# Substitutions in a minibinder against cytokinin riboside 5'-monophosphate phosphoribohydrolase

The target is cytokinin riboside 5'-monophosphate phosphoribohydrolase from Bacteroidaceae.

Target sequence: MKKIGIFCSASESIDKMYFDSARQIGEWIGQTGKTLIYGGASLGLMECVARAVKENGGKVIGVVPTLLEEKNSVSTQPDEIIHTLNLSDRKNVMTEKSDILVALPGGVGTLDEIFHVIAAASIGYHQKKVIFYNEYGFYDELLKALGTLESKGFARKPFSTYYEVANTLEELKEKIY

Starting binder sequence: GKLEGIDLDAFFDQFGIESEDDAERLSFPVVLEFLKRYLRENVGKATDEELFADFVDFTEAFRDYLARKLASQ

Predicted starting complex, target first:
């Protein structure tokens, strides 16, 4: 049974359409009996996707640094919590435990997680890719900048080695399936 | 790496981040400006391993900057 790692925003102020997208993804993960691996926060898209998975019969595993537990911001959605020493350990555990890694909209924390996965792959620690979920073009400017870097000689391997893009829920389902 | 000797605090200061809402809204503009600078200064000189390692270093510095900048809120 597939374990889907999700990196996403914990912000409550992100546009409602991104909450609708997270809910739909969570519903599909739950309905298909998959497992969610996520950061365990009780806010934003993180809570939205976790709730949707649980409400639709899926398993939810939160990966939570000990310090964040002390701040009482840990979600109650997880069926299991994996405790980590720090944020760096959290990123490593999420990468290791997940079969597929998906980036929903987010800020600097999400970008940090994305590049952690990509950087580790580039030096051979694993062969997993990040799937950018690019509904409404959230990642368009970033993806364009990465494409320019690739075309200008920064790629020893095609960047498709490290990431893929799904612009719709149907494209995402096909890549996860 | 290629970020050594760069005054990243001065780089981040130019975006005027004063709140958590600013940090969320400006995260991509900050990263995109870094990528433009990186391209300009390193074309033909860096590998994908170096690029992605520098991205990790950059995002860690940015998170540290935000923690320091917003701690006085």
């Amino acid at each position: 049974m597939k374990k889907i790692g999700i990196f996403c925003s914990a912000s409550e102020s992100i546009d409602k359409m991104y909450f609708d997208s997270a809910r739909q993804i969570g519903e599909w993960i739950g309905q298909t009996g998959k497992t969610l691996i996520y950061g365990g926060a009780s806010l934003g898209l993180m809570e939205c996707v976790a709730r949707a998975v649980k409400e639709n019969g899926g398993k939810v595993i939160g990966v939570v640094p000990t310090l964040l537990e002390e701040k009482n911001s840990v979600s109650t959605q997880p069926d299991e919590i994996i405790h980590t020493l720090n944020l760096s350990d959290r990123k490593n555990v999420m990468t290791e435990k997940s079969d597929i890694l998906v980036a929903l909209p987010g800020g600097v924390g999400t970008l940090d997680e994305i590049f952690h996965v990509i950087a580790a792959a580039s030096i051979g620690y694993h062969q997993k890719k990040v799937i950018f979920y690019n509904e409404y073009g959230f990642y368009d400017e970033l993806l364009k900048a990465l494409g320019t870097l690739e075309s200008k000689g920064f790629a020893r391997k095609p960047f498709s080695t490290y990431y893929e893009v799904a612009n719709t829920l149907e494209e995402l389902k096909e890549k996860i399936y | 790496g290629k970020l050594e000797g760069i005054d990243l605090d001065a780089f981040f200061d130019q975006f005027g981040i004063e709140s958590e809402d600013d940090a969320e809204r400006l995260s991509f503009p900050v990263v995109l400006e870094f990528l433009k600078r990186y391209l300009r200064e390193n074309v033909g000189k860096a590998t994908d391993e170096e690029l992605f390692a520098d991205f990790v270093d950059f995002t860690e510095a940015f998170r540290d900057y935000l923690a320091r900048k917003l701690a006085s809120q």

Every structure and effect reported here rests on a computed prediction of the interface, not on measurement.

Trial 1. The Val56→Ile variant's predicted affinity for the target falls sharply from that of the parent, the best design so far and here the starting binder. Val56, in binder helix 3, rests against target Phe115, whereas the variant cannot be placed reliably on the target. Isoleucine is only one methylene group larger, so this site may have little spare room.

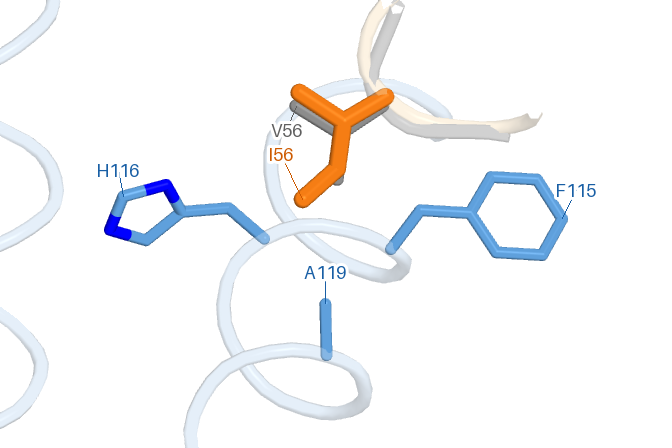
Val56→Ile, with the old side chain in gray, the new one in orange, and target Phe115, His116 and Ala119 in blue. Each close-up shows one of several predicted models, with close polar atoms joined by dashes; the discussion ignores those that don't recur across predictions.

Trial 2. The Arg63→Phe variant looks, in the prediction, like a much worse binder than the parent. Arg63, in binder helix 3, touches target Val108 and forms a salt bridge with Asp112, despite the nearby positive charge of target Lys91. Phenylalanine meets target Val108, Gly109 and Asp112 but cannot pair with the acid, a likely cause of the decline. Binder Asp48 also loses its backbone hydrogen bond to target Phe154.

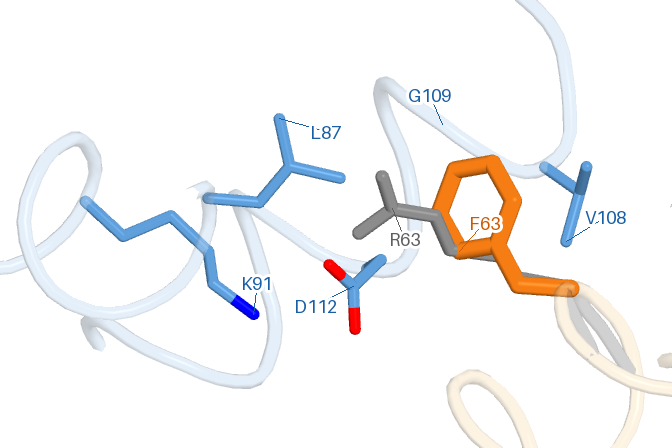
Arg63→Phe beside target Lys91, Val108, Gly109 and Asp112.

Trial 3. As far as binding the target goes, Asp48→Leu is predicted to be highly detrimental. Asp48 begins binder helix 3 and lies against target Ala155 and Arg156. It hydrogen-bonds to the target's backbone at Phe154, Arg156 and Lys157, and also to Tyr162. The variant has no dependable bound structure, perhaps because a leucine side chain cannot join this polar network.

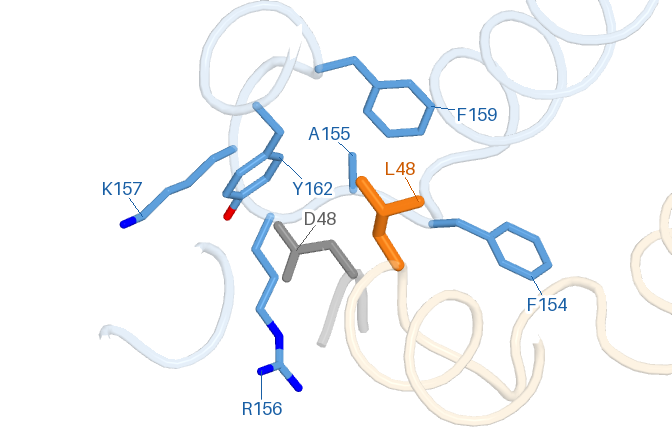
Asp48→Leu with target Phe154, Ala155, Arg156, Lys157 and Tyr162.

Trial 4. The modelled complex between the target and the Phe55→Lys variant is far weaker than the parent's. Phe55, in binder helix 3, sits against target Phe115 and Leu146. With lysine the binder's placement is uncertain, which plausibly reflects the cost of exchanging an aromatic ring for a charge among nonpolar neighbours.

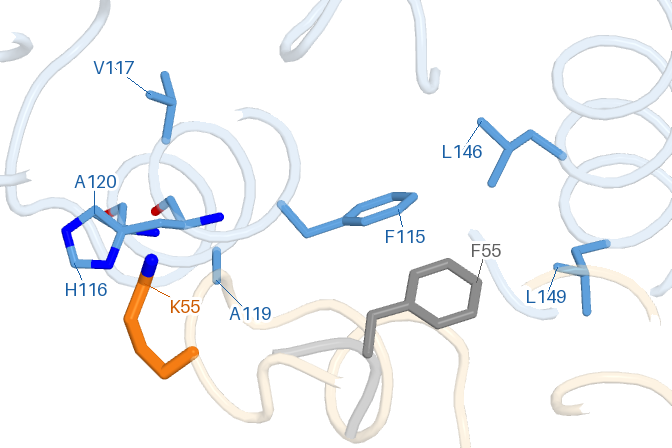
Phe55→Lys, overlaid on the parent's pose, with target Phe115, Leu146 and Leu149.

Trial 5. Phe52→Asn leaves the binder's predicted hold on the target much looser than the parent's. From binder helix 3, Phe52 reaches a largely hydrophobic patch formed by target Ile118, Ala119, Phe159 and Tyr162. No clear binding mode emerges for the variant. Asparagine is probably too small and polar to cover that patch.

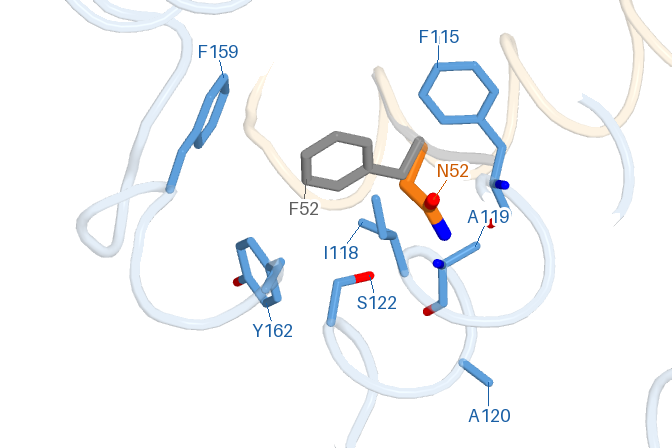
Phe52→Asn, overlaid on the parent's pose, with target Ile118, Ala119, Phe159 and Tyr162.

Trial 6. For Phe28→Ala, the predicted outcome is a large loss of affinity. Phe28, in binder helix 2, nestles against target Leu111, Phe138 and Tyr139, while alanine makes no lasting contact. Binder Arg63 also loses touch with target Val108. New hydrogen bonds, from binder Asp21 to target Ser13 and from binder Glu24 to the backbone of target Gly107, apparently cannot make up for the missing nonpolar packing.

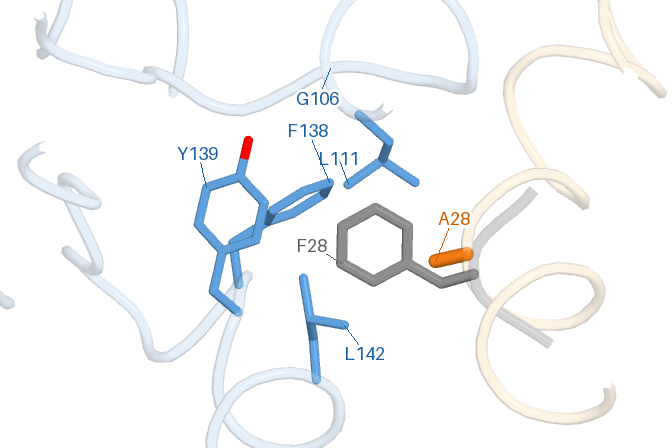
Phe28→Ala facing target Leu111, Phe138, Tyr139 and Leu142.

Trial 7. The Asp48→Phe variant's computed affinity drops far below the parent's. Aspartate ties the start of binder helix 3 to the target loop from Phe154 to Lys157, but the variant's contacts cannot be assigned with confidence. Like leucine, phenylalanine offers nonpolar bulk, which seems a poor replacement for a carboxylate's hydrogen bonds.

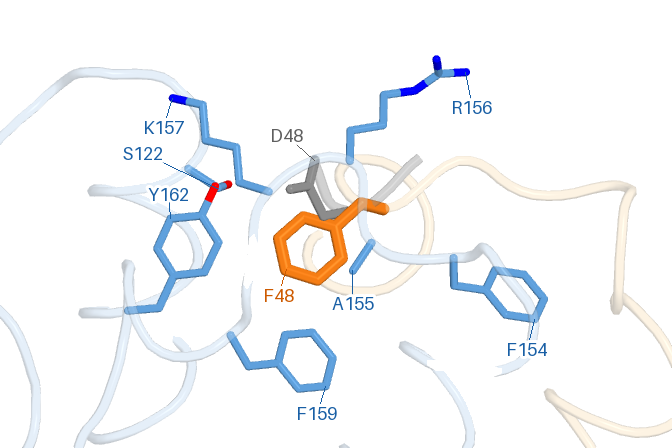
Asp48→Phe with target Ser122, Phe154, Arg156, Lys157 and Tyr162.

Trial 8. The Asn42→Phe variant is predicted to be a much better binder than the parent. Position 42, at the end of binder helix 2, contacts target Phe154 both before and after the substitution. The gain may therefore come from a better match to the same partner, since an aromatic ring offers more nonpolar surface than an amide. This variant becomes the parent.

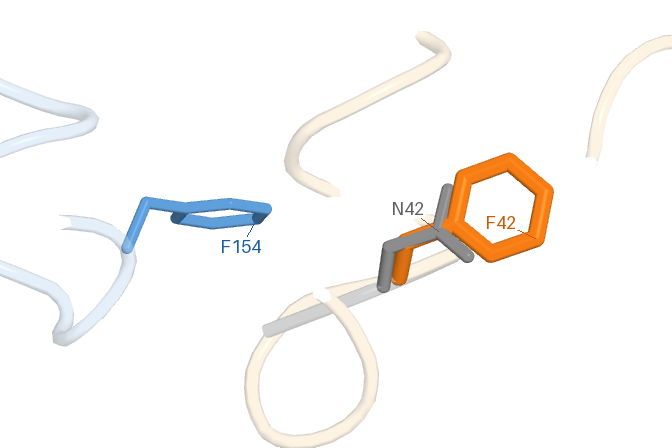
Asn42→Phe next to target Phe154.

Trial 9. For binding to the target, Glu24→Arg is expected to be strongly detrimental relative to the new parent. Glu24, in binder helix 2, lies against target Ser11, and the arginine variant has no well-defined position on the target. Either the reversed charge or the longer side chain may suit this target loop poorly, but the contact alone does not show which.

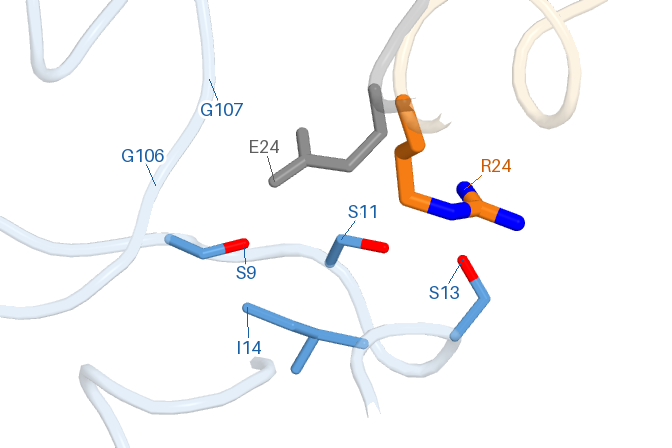
Glu24→Arg, overlaid on the parent's pose, with target Ser9, Ser11, Ser13 and Gly107.

Trial 10. The target and the Asp48→Ser variant form a complex predicted to be much less tight than the parent's. Serine preserves the main-chain hydrogen bond between this binder position and target Phe154. It gives up aspartate's packing against target Ala155 and Arg156, along with the hydrogen bond to the Arg156 backbone and the salt bridge that this parent makes with its side chain. Polarity alone thus appears insufficient without aspartate's reach and charge.

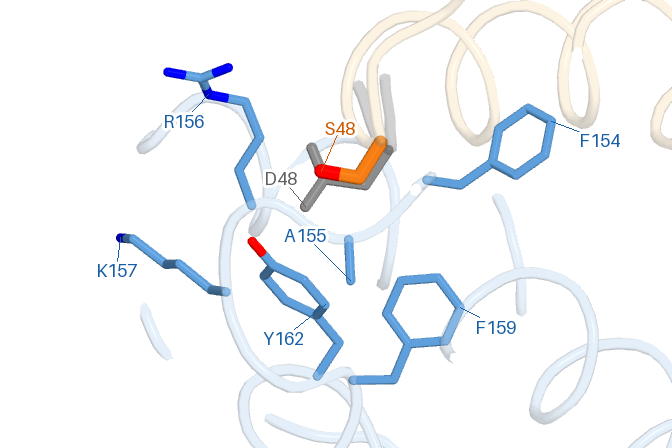
Asp48→Ser beside target Phe154, Ala155, Arg156 and Lys157.

Trial 11. Leu39→Phe greatly loosens the binder's modelled hold on the target. Leu39, in binder helix 2, fits against target Leu149, Lys152 and Phe154. Phenylalanine still meets Leu149 and Lys152 but no longer reaches Phe154, suggesting that branched leucine matches the shape of this site better than a flat ring does.

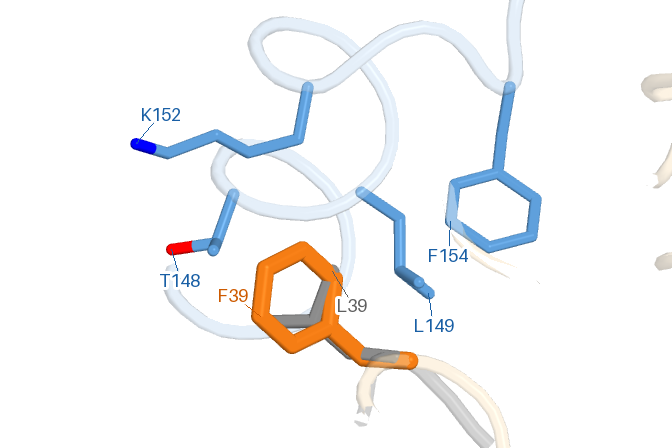
Leu39→Phe among target Thr148, Leu149, Lys152 and Phe154.

Trial 12. The predicted result of Asp21→Leu is a steep loss of affinity. In the parent, Asp21 of binder helix 2 only grazes target Ser13, yet the variant yields no trustworthy bound arrangement. So marginal a contact does not explain the size of the effect.

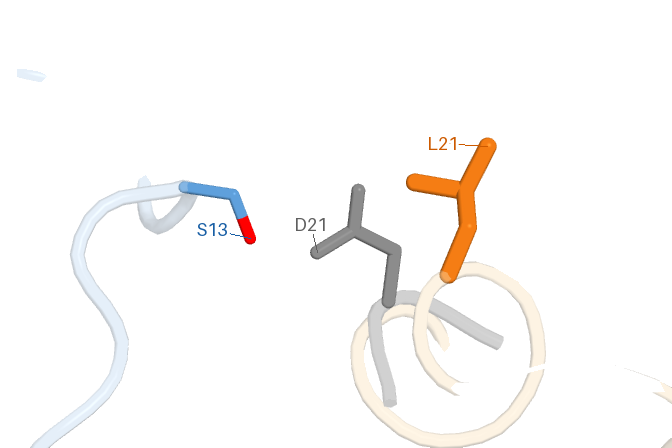
Asp21→Leu, overlaid on the parent's pose, with target Ser13.

Trial 13. The Arg63→Glu variant's expected affinity for the target decreases greatly. Glutamate keeps binder helix 3 in contact with target Val108 and Asp112, but the salt bridge to Asp112 gives way to a close approach of negative charges. Together with Arg63→Phe, this suggests that packing here is not enough without a complementary charge.

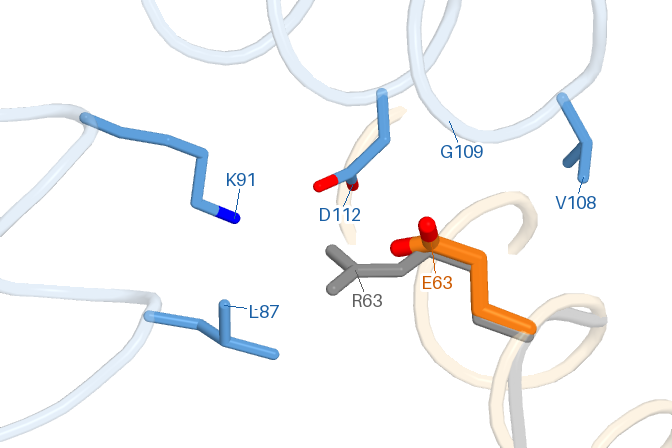
Arg63→Glu beside target Leu87, Lys91, Val108 and Asp112.

Trial 14. As modelled, the Leu35→Tyr variant looks like a far poorer binder than the parent. Leu35, in binder helix 2, leans on Ala145 and Leu149 of a target helix. How the variant sits on the target is unresolved, but tyrosine's larger ring and polar hydroxyl may be hard to accommodate between the helices.

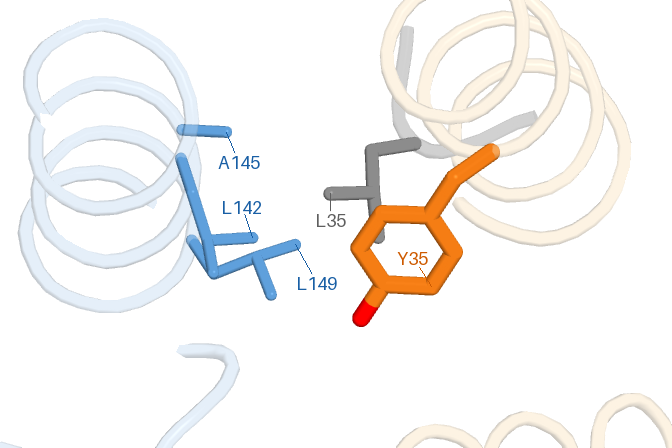
Leu35→Tyr facing target Leu142, Ala145 and Leu149.

Trial 15. In terms of predicted binding, Phe28→Met is beneficial. Methionine retains the contacts of binder position 28 with target Leu111, Phe138 and Tyr139 and extends to target Leu142, which binder Leu32 now touches too. Its flexible chain may settle into this hydrophobic site better than a rigid ring, while supplying the bulk that alanine lacks. The substitution is kept.

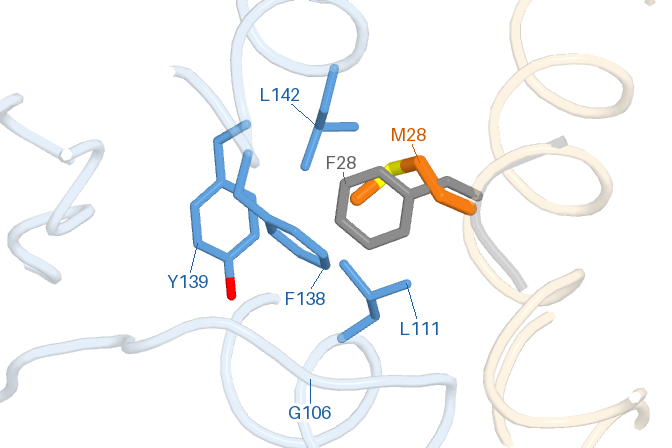
Phe28→Met facing target Leu111, Phe138, Tyr139 and Leu142.

The best design overall is Asn42→Phe + Phe28→Met. Its interface is modelled with confidence, and its predicted binding is far better than that of the starting binder.

Final binder sequence: GKLEGIDLDAFFDQFGIESEDDAERLSMPVVLEFLKRYLREFVGKATDEELFADFVDFTEAFRDYLARKLASQ

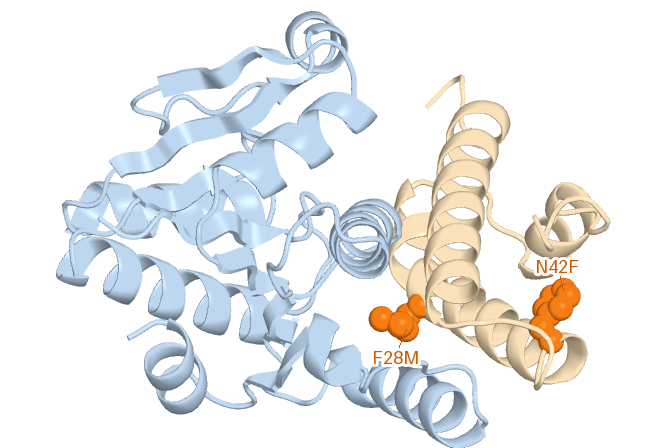
The final complex, with the target in pale blue, the binder in pale orange, and the substituted Met28 and Phe42 side chains as orange spheres.

Against this target, the predictions favor a pair of helices bearing closely fitted nonpolar side chains. On binder helix 2, they prefer methionine at 28 for the site around target Leu111 and Leu142, leucines at 35 and 39 against target Leu149, and phenylalanine at 42 against target Phe154. On binder helix 3, they prefer phenylalanines at 52 and 55 and a compact valine at 56, gathered around target Phe115.

They also favor specific charged residues flanking this core: binder Asp48 for the target loop around Arg156, and binder Arg63 for target Asp112. Binder Asp21 and Glu24, near target Ser9 to Ser13, are best retained, although the reasons are less clear. The changes they disfavor are added bulk at binder positions 35, 39 and 56, a very small side chain at 28, polar or charged replacements at 52 and 55, and removal or reversal of the flanking charges.